# Tuning a nanobody against a type III secretion protein

The target was a type III secretion protein from Gammaproteobacteria.

Target sequence: MTDEKLIKTLADIGFMASSVGMSKHAFGIFSALESARPDSVLPTLGFALTFINKKMNQEALEILHKEAIPKDPDNPTVKAFIGMALMMEGRNMEGEDYLTTANKEGDEETSTMAKELLKNIRKG

Starting nanobody sequence: QVQLQESGGGLVQAGGSLRLSCTTSGRTFSELNMSWFRQAPGEEREFVGAISKDGGSTDYADSVKGRFTISRDNAKNTFYLQMNSLKTEDTAVYYCAAIYAAKSSDAEFYRYWGQGTQVTVSS

The two are predicted to dock like this:
Amino acid sequence: MTDEKLIKTLADIGFMASSVGMSKHAFGIFSALESARPDSVLPTLGFALTFINKKMNQEALEILHKEAIPKDPDNPTVKAFIGMALMMEGRNMEGEDYLTTANKEGDEETSTMAKELLKNIRKG
Amino acid sequence: QVQLQESGGGLVQAGGSLRLSCTTSGRTFSELNMSWFRQAPGEEREFVGAISKDGGSTDYADSVKGRFTISRDNAKNTFYLQMNSLKTEDTAVYYCAAIYAAKSSDAEFYRYWGQGTQVTVSS
Repeated sequence: MTDEKLIKTLADIGFMASSVGMSKHAFGIFSALESARPDSVLPTLGFALTFINKKMNQEALEILHKEAIPKDPDNPTVKAFIGMALMMEGRNMEGEDYLTTANKEGDEETSTMAKELLKNIRKG
Repeated sequence: QVQLQESGGGLVQAGGSLRLSCTTSGRTFSELNMSWFRQAPGEEREFVGAISKDGGSTDYADSVKGRFTISRDNAKNTFYLQMNSLKTEDTAVYYCAAIYAAKSSDAEFYRYWGQGTQVTVSS
């Protein structure tokens, strides 16, 4: 029924908008996704990334802990986003712990993201 | 998920008073910093005031300072705006907004918004 393909397409567009600084559009897309799938962690991750890109790392951490974790407590992708937000706050040791777990436990996409972020910690 | 609902809007004569309420649907209200914004037709959303999650810090726009009071009752999950000495220029749709980390006068920092309640001040 479409739904899964549409959700993935909208999510991809939302993440793209976030990465190019189109924060209002990203918020709109992830709000629509959240309405369509209120139990999904995916829109929460989209909001968290958009906050990180706006340099609001502490807000990203808050929604990841207070909204994403309760939806999916052991999700390696959630841990990768927590690690990213911590790294962006300059809390590299805490971020590395989360990213190492995400790299080990995540799927290929999550592992790849975690590996790239771990490289950035080592450069600093 | 944070869902916000405003109430208490309506029609009031200049010089009058009105009290707006904003409630959440059973989420972590006490962990949220809360703000009121307003929007008149053809204008951008304007900051009205904000209160910290513990109630210890408040900010007000200069245009409402001394006339509007923000308060919260965490036991009732309710955030209030008391508006006194109302003027016709206070006519707007009033929105509550919420944020976890730190309150701000910049609407672009807020992800969580109510649907708005109309306040109309007649002369």

All structures, and all effects on binding, were computed rather than measured.

1. The binder bearing I99F (numbered sequentially along the chain) was predicted to engage the target far less tightly than the starting design, which remained the current lead. In the binder's CDR3 loop, I99 had rested against target E59. With phenylalanine there, the nanobody could not be placed on the target with confidence, so there were no new contacts to compare. A rigid ring may have been too bulky for a space that suited isoleucine.

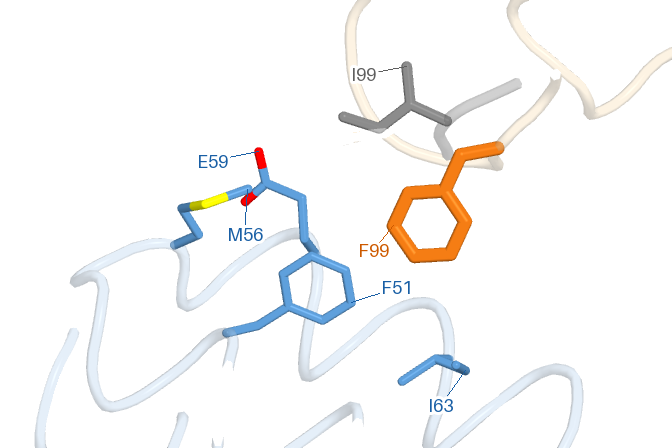
I99F near target F51, M56, E59 and I63, with the old side chain in gray, the new one in orange and target residues in blue. Throughout, dashed lines are the polar contacts of just the one model drawn; only those that persist from model to model count as bonds in the text.

2. R111M was expected to impair binding severely, and was dropped. R111, also in CDR3, had formed salt bridges with target E34 and E67 while lying against target F47 and F51. The methionine variant had no reliable binding orientation. Methionine can mimic the greasy stem of arginine but not its charged tip, which suggests that the positive charge mattered beside these glutamates.

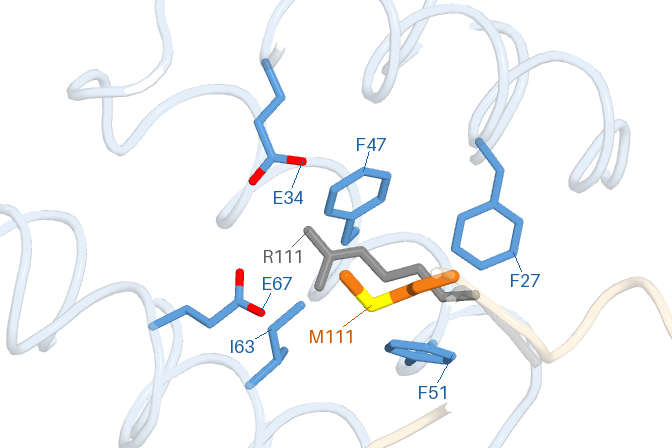
R111M with target F27, E34, F47, F51, I63 and E67.

3. Introducing Y112N was predicted to raise binding, and this variant became the current lead. The CDR3 tyrosine had made a hydrogen bond to target E67, whereas the asparagine made no lasting contact. Other binder residues adjusted: Y100 now pressed against E67, and R111 gained contact with target F27 and I63 while losing its salt bridge to E34. Removing the large ring may have let these two residues settle more snugly.

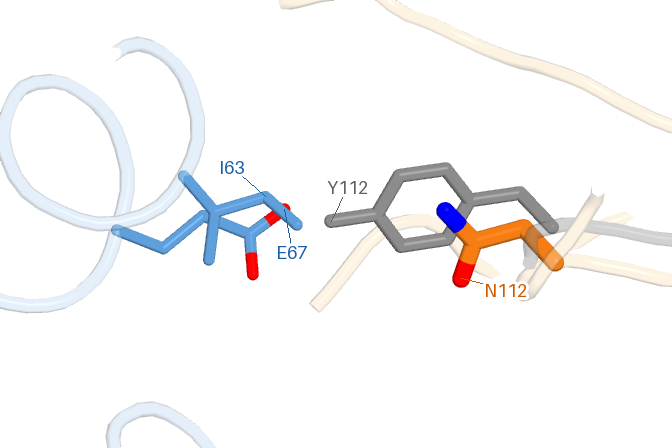
Y112N with target I63 and E67.

4. Under A101S, the modelled interface became neither clearly stronger nor weaker, so alanine stayed. Both residues sat against target Q58 and E59 and made a backbone hydrogen bond from CDR3 to E59. Serine added a side-chain hydrogen bond to E59, but that bond may only have repaid the cost of pulling water away from the two polar groups.

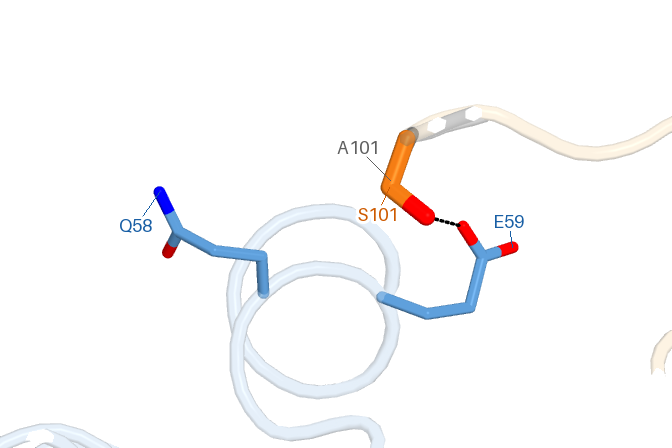
A101S with target Q58 and E59.

5. The predicted interface for I99N was likely worse than that of the current lead, and isoleucine was kept. Asparagine still touched target E59, so the contacts alone did not explain the drop. With target F51 and M56 nearby, the surroundings may favor a hydrophobic side chain over a polar amide.

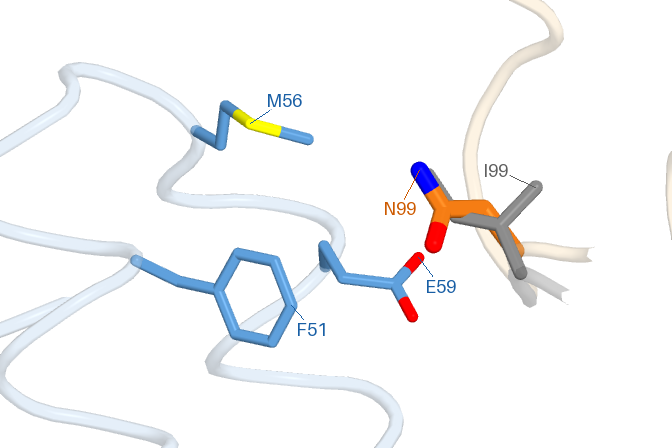
I99N with target F51, M56 and E59.

6. The binder bearing F109M was expected to hold the target about as tightly as the current lead, and was not carried forward. Methionine lay against target M56, just as the CDR3 phenylalanine had. The variant also picked up a salt bridge between binder E108 and target K24, with no net benefit. An aromatic ring seemed dispensable at this position.

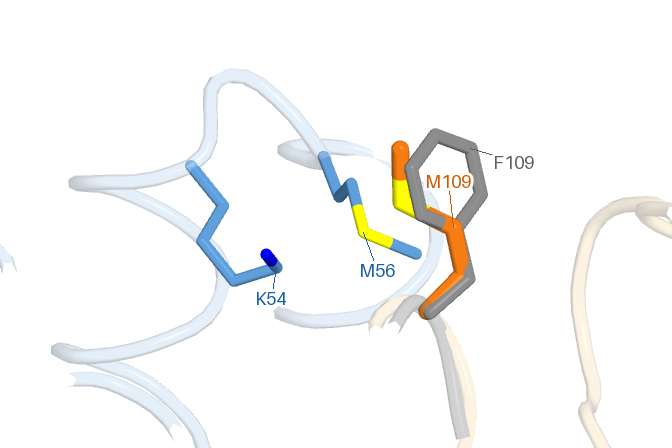
F109M with target K54 and M56.

7. Y110H was predicted to impair binding, so tyrosine stayed. This CDR3 residue had only grazed target F27, and histidine made no consistent contact. Next door, binder R111 recovered its salt bridge to target E34 but lost contact with target I63. Tyrosine may therefore act indirectly, with a size and shape that help hold the loop in position.

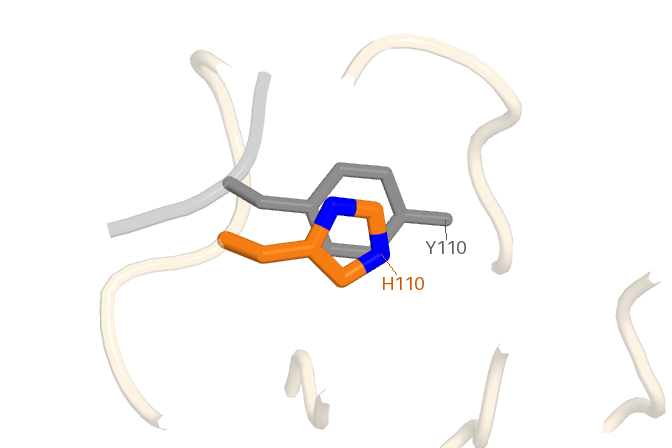
Y110H, with no target residue near enough to be drawn.

8. Introducing R111Y was predicted to lower binding sharply, and arginine was retained. Tyrosine preserved the packing against target F27, F47, F51 and I63, but the salt bridge to target E67 disappeared. Together with the methionine result, this suggested that covering the hydrophobic patch was not enough without a positive charge for the adjacent glutamate.

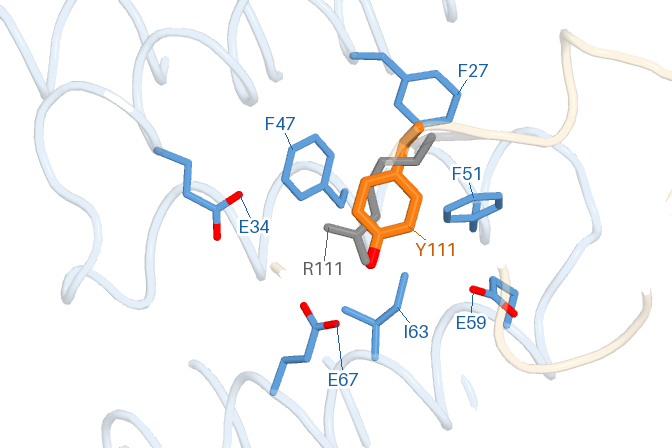
R111Y with target F27, E34, F47, F51, E59, I63 and E67.

9. Under E31S, the computed interface stayed about as strong, and the current lead was unchanged. In CDR1, both glutamate and serine leaned on target K66. E31 had formed a salt bridge with that lysine in the starting design but only touched it in the current lead, which may be why its charge could be spared.

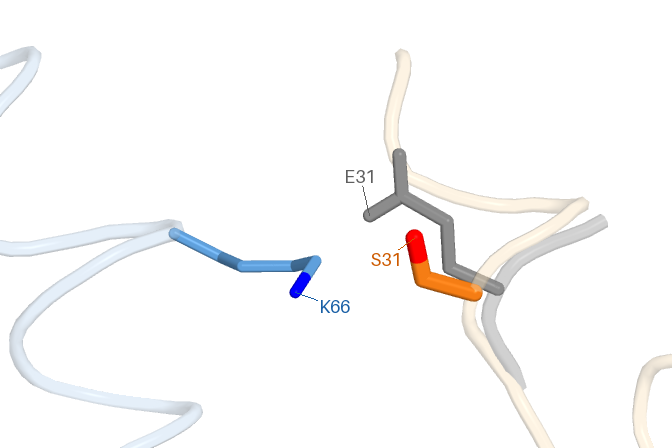
E31S with target K66.

10. The predicted interface for S104Q was likely better than that of the current lead, and the substitution was kept alongside Y112N. The CDR3 serine had made no stable contact, whereas glutamine reached target M56. Binder F109 also gained contact with target K54, while framework residue Q1 lost contact with target E34. The longer side chain plausibly helped by spanning a gap that serine could not.

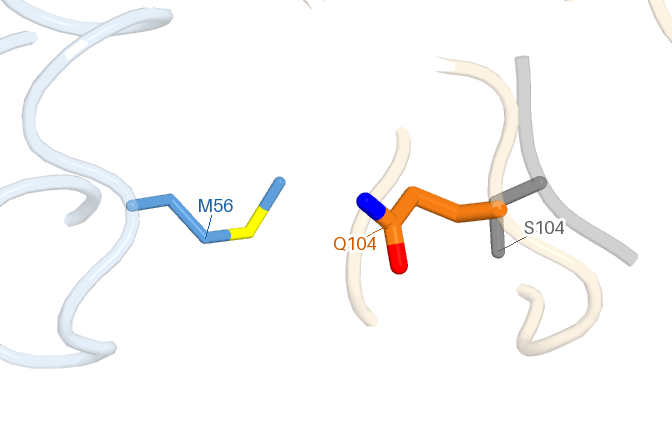
S104Q with target M56.

11. The binder bearing Y110W was predicted to engage the target far less tightly than the current lead, and was set aside. Although tyrosine had merely brushed target F27, tryptophan left the complex without a dependable arrangement. So faint a contact did not explain the loss. With both a smaller and a larger ring faring worse, tyrosine may have been a close fit for the loop's own structure.

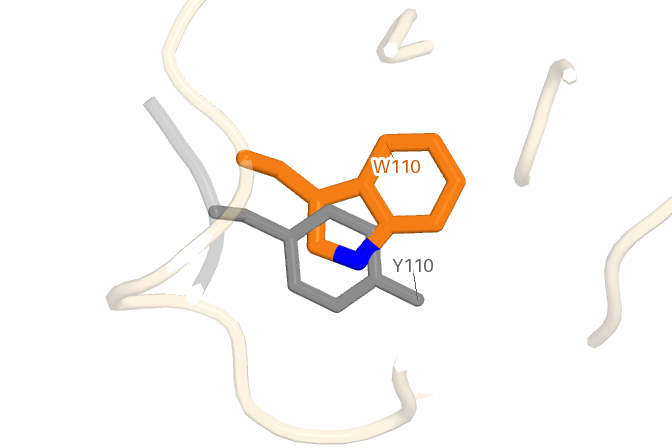
Y110W, with no target residue close enough to appear.

12. F109N was predicted to improve binding, and it joined Y112N and S104Q in the current lead. Asparagine kept phenylalanine's contacts with target K54 and M56 and added a hydrogen bond to K54. Elsewhere, binder Q1 returned to target E34, and R27 in CDR1 settled against target K66 and hydrogen-bonded to its backbone. Since methionine had made little difference here, the gain may have come from giving K54 a polar partner, though the more distant contacts could also have contributed.

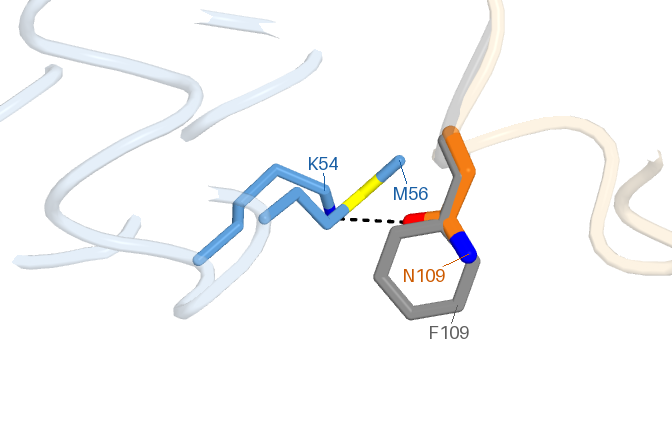
F109N with target K54 and M56.

13. Introducing Y100K was expected to lower binding greatly, so tyrosine stayed. From CDR3, Y100 had spread across target E59, E62, I63, K66 and E67, with a backbone hydrogen bond to E59 and a side-chain one to E67. The lysine variant yielded no trustworthy placement. A positive charge might seem suited to so many glutamates, but it apparently could not replace the broad ring and its hydroxyl.

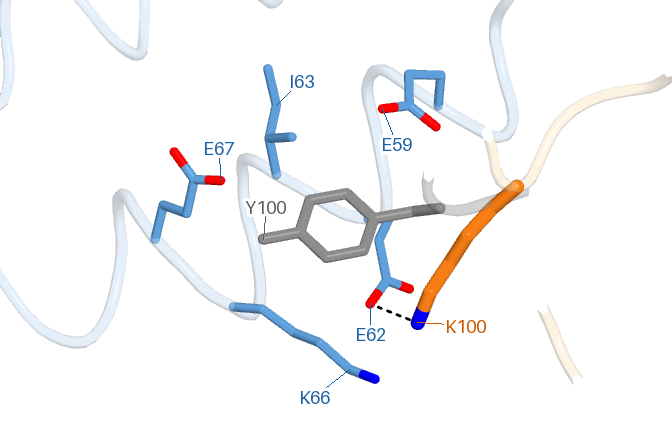
Y100K with target E59, E62, I63, K66 and E67.

14. Under I99R, the modelled interface became weaker, and isoleucine again stayed. Arginine touched target E59, as isoleucine had, but formed no salt bridge with it. The unchanged contact left the cause open, although the phenylalanine, asparagine and arginine results all fit a preference for a compact hydrophobic side chain.

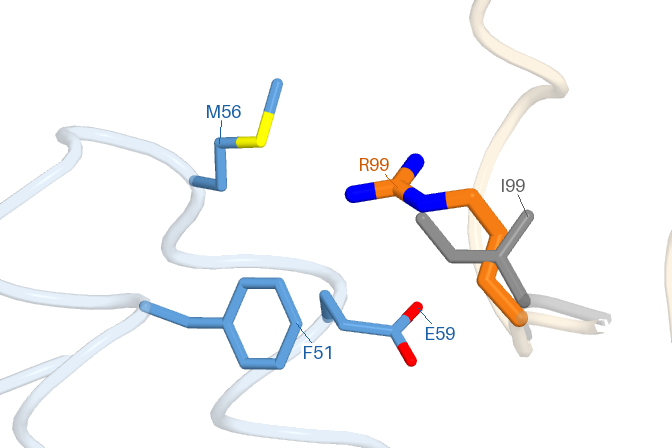
I99R with target F51, M56 and E59.

15. The predicted interface for Y100N was likely far worse than that of the current lead, and the variant was discarded. Asparagine kept the backbone hydrogen bond to target E59, added a side-chain one, and still touched E59 and E62, but it no longer reached I63, K66 or E67. Binder R111 lost contact with target I63 and regained its salt bridge to E34, while binder E31 traded packing on target K66 for a salt bridge. These new polar links apparently could not make up for the surface that tyrosine had covered.

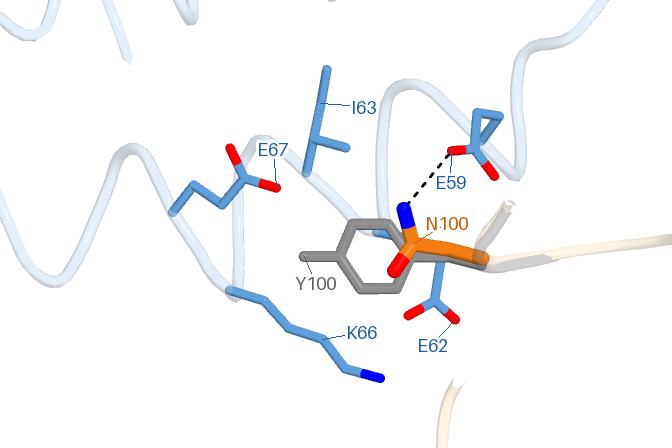
Y100N with target E59, E62, I63, K66 and E67.

The best design overall was S104Q+F109N+Y112N. It was predicted to bind far better than the starting nanobody, with a confidently modelled interface.

Final sequence: QVQLQESGGGLVQAGGSLRLSCTTSGRTFSELNMSWFRQAPGEEREFVGAISKDGGSTDYADSVKGRFTISRDNAKNTFYLQMNSLKTEDTAVYYCAAIYAAKQSDAENYRNWGQGTQVTVSS

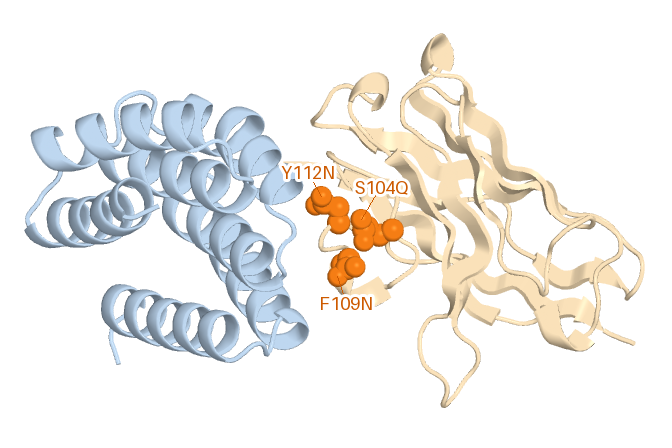
The final complex, with the target in pale blue, the binder in pale orange and the side chains of S104Q+F109N+Y112N as orange spheres.

The predictions favored a binder whose CDR3 covered a largely helical target surface, anchored by Y100 and R111. Position 100 did best with tyrosine, lying along the target from E59 to E67 and hydrogen-bonding at both ends. Position 111 did best with arginine, which combined packing on target F27, F47, F51 and I63 with a salt bridge to E67.

Around these anchors, the predictions favored a compact hydrophobic isoleucine at 99, a glutamine at 104 long enough to reach target M56, and an asparagine at 109 to hydrogen-bond with target K54. Tyrosine was preferred at 110 and the smaller asparagine at 112, although neither made much direct contact. Binder positions 31 and 101 tolerated serine without gain. The changes to avoid were removing the ring at 100, removing the charge at 111, placing a bulky or polar residue at 99, and resizing the ring at 110.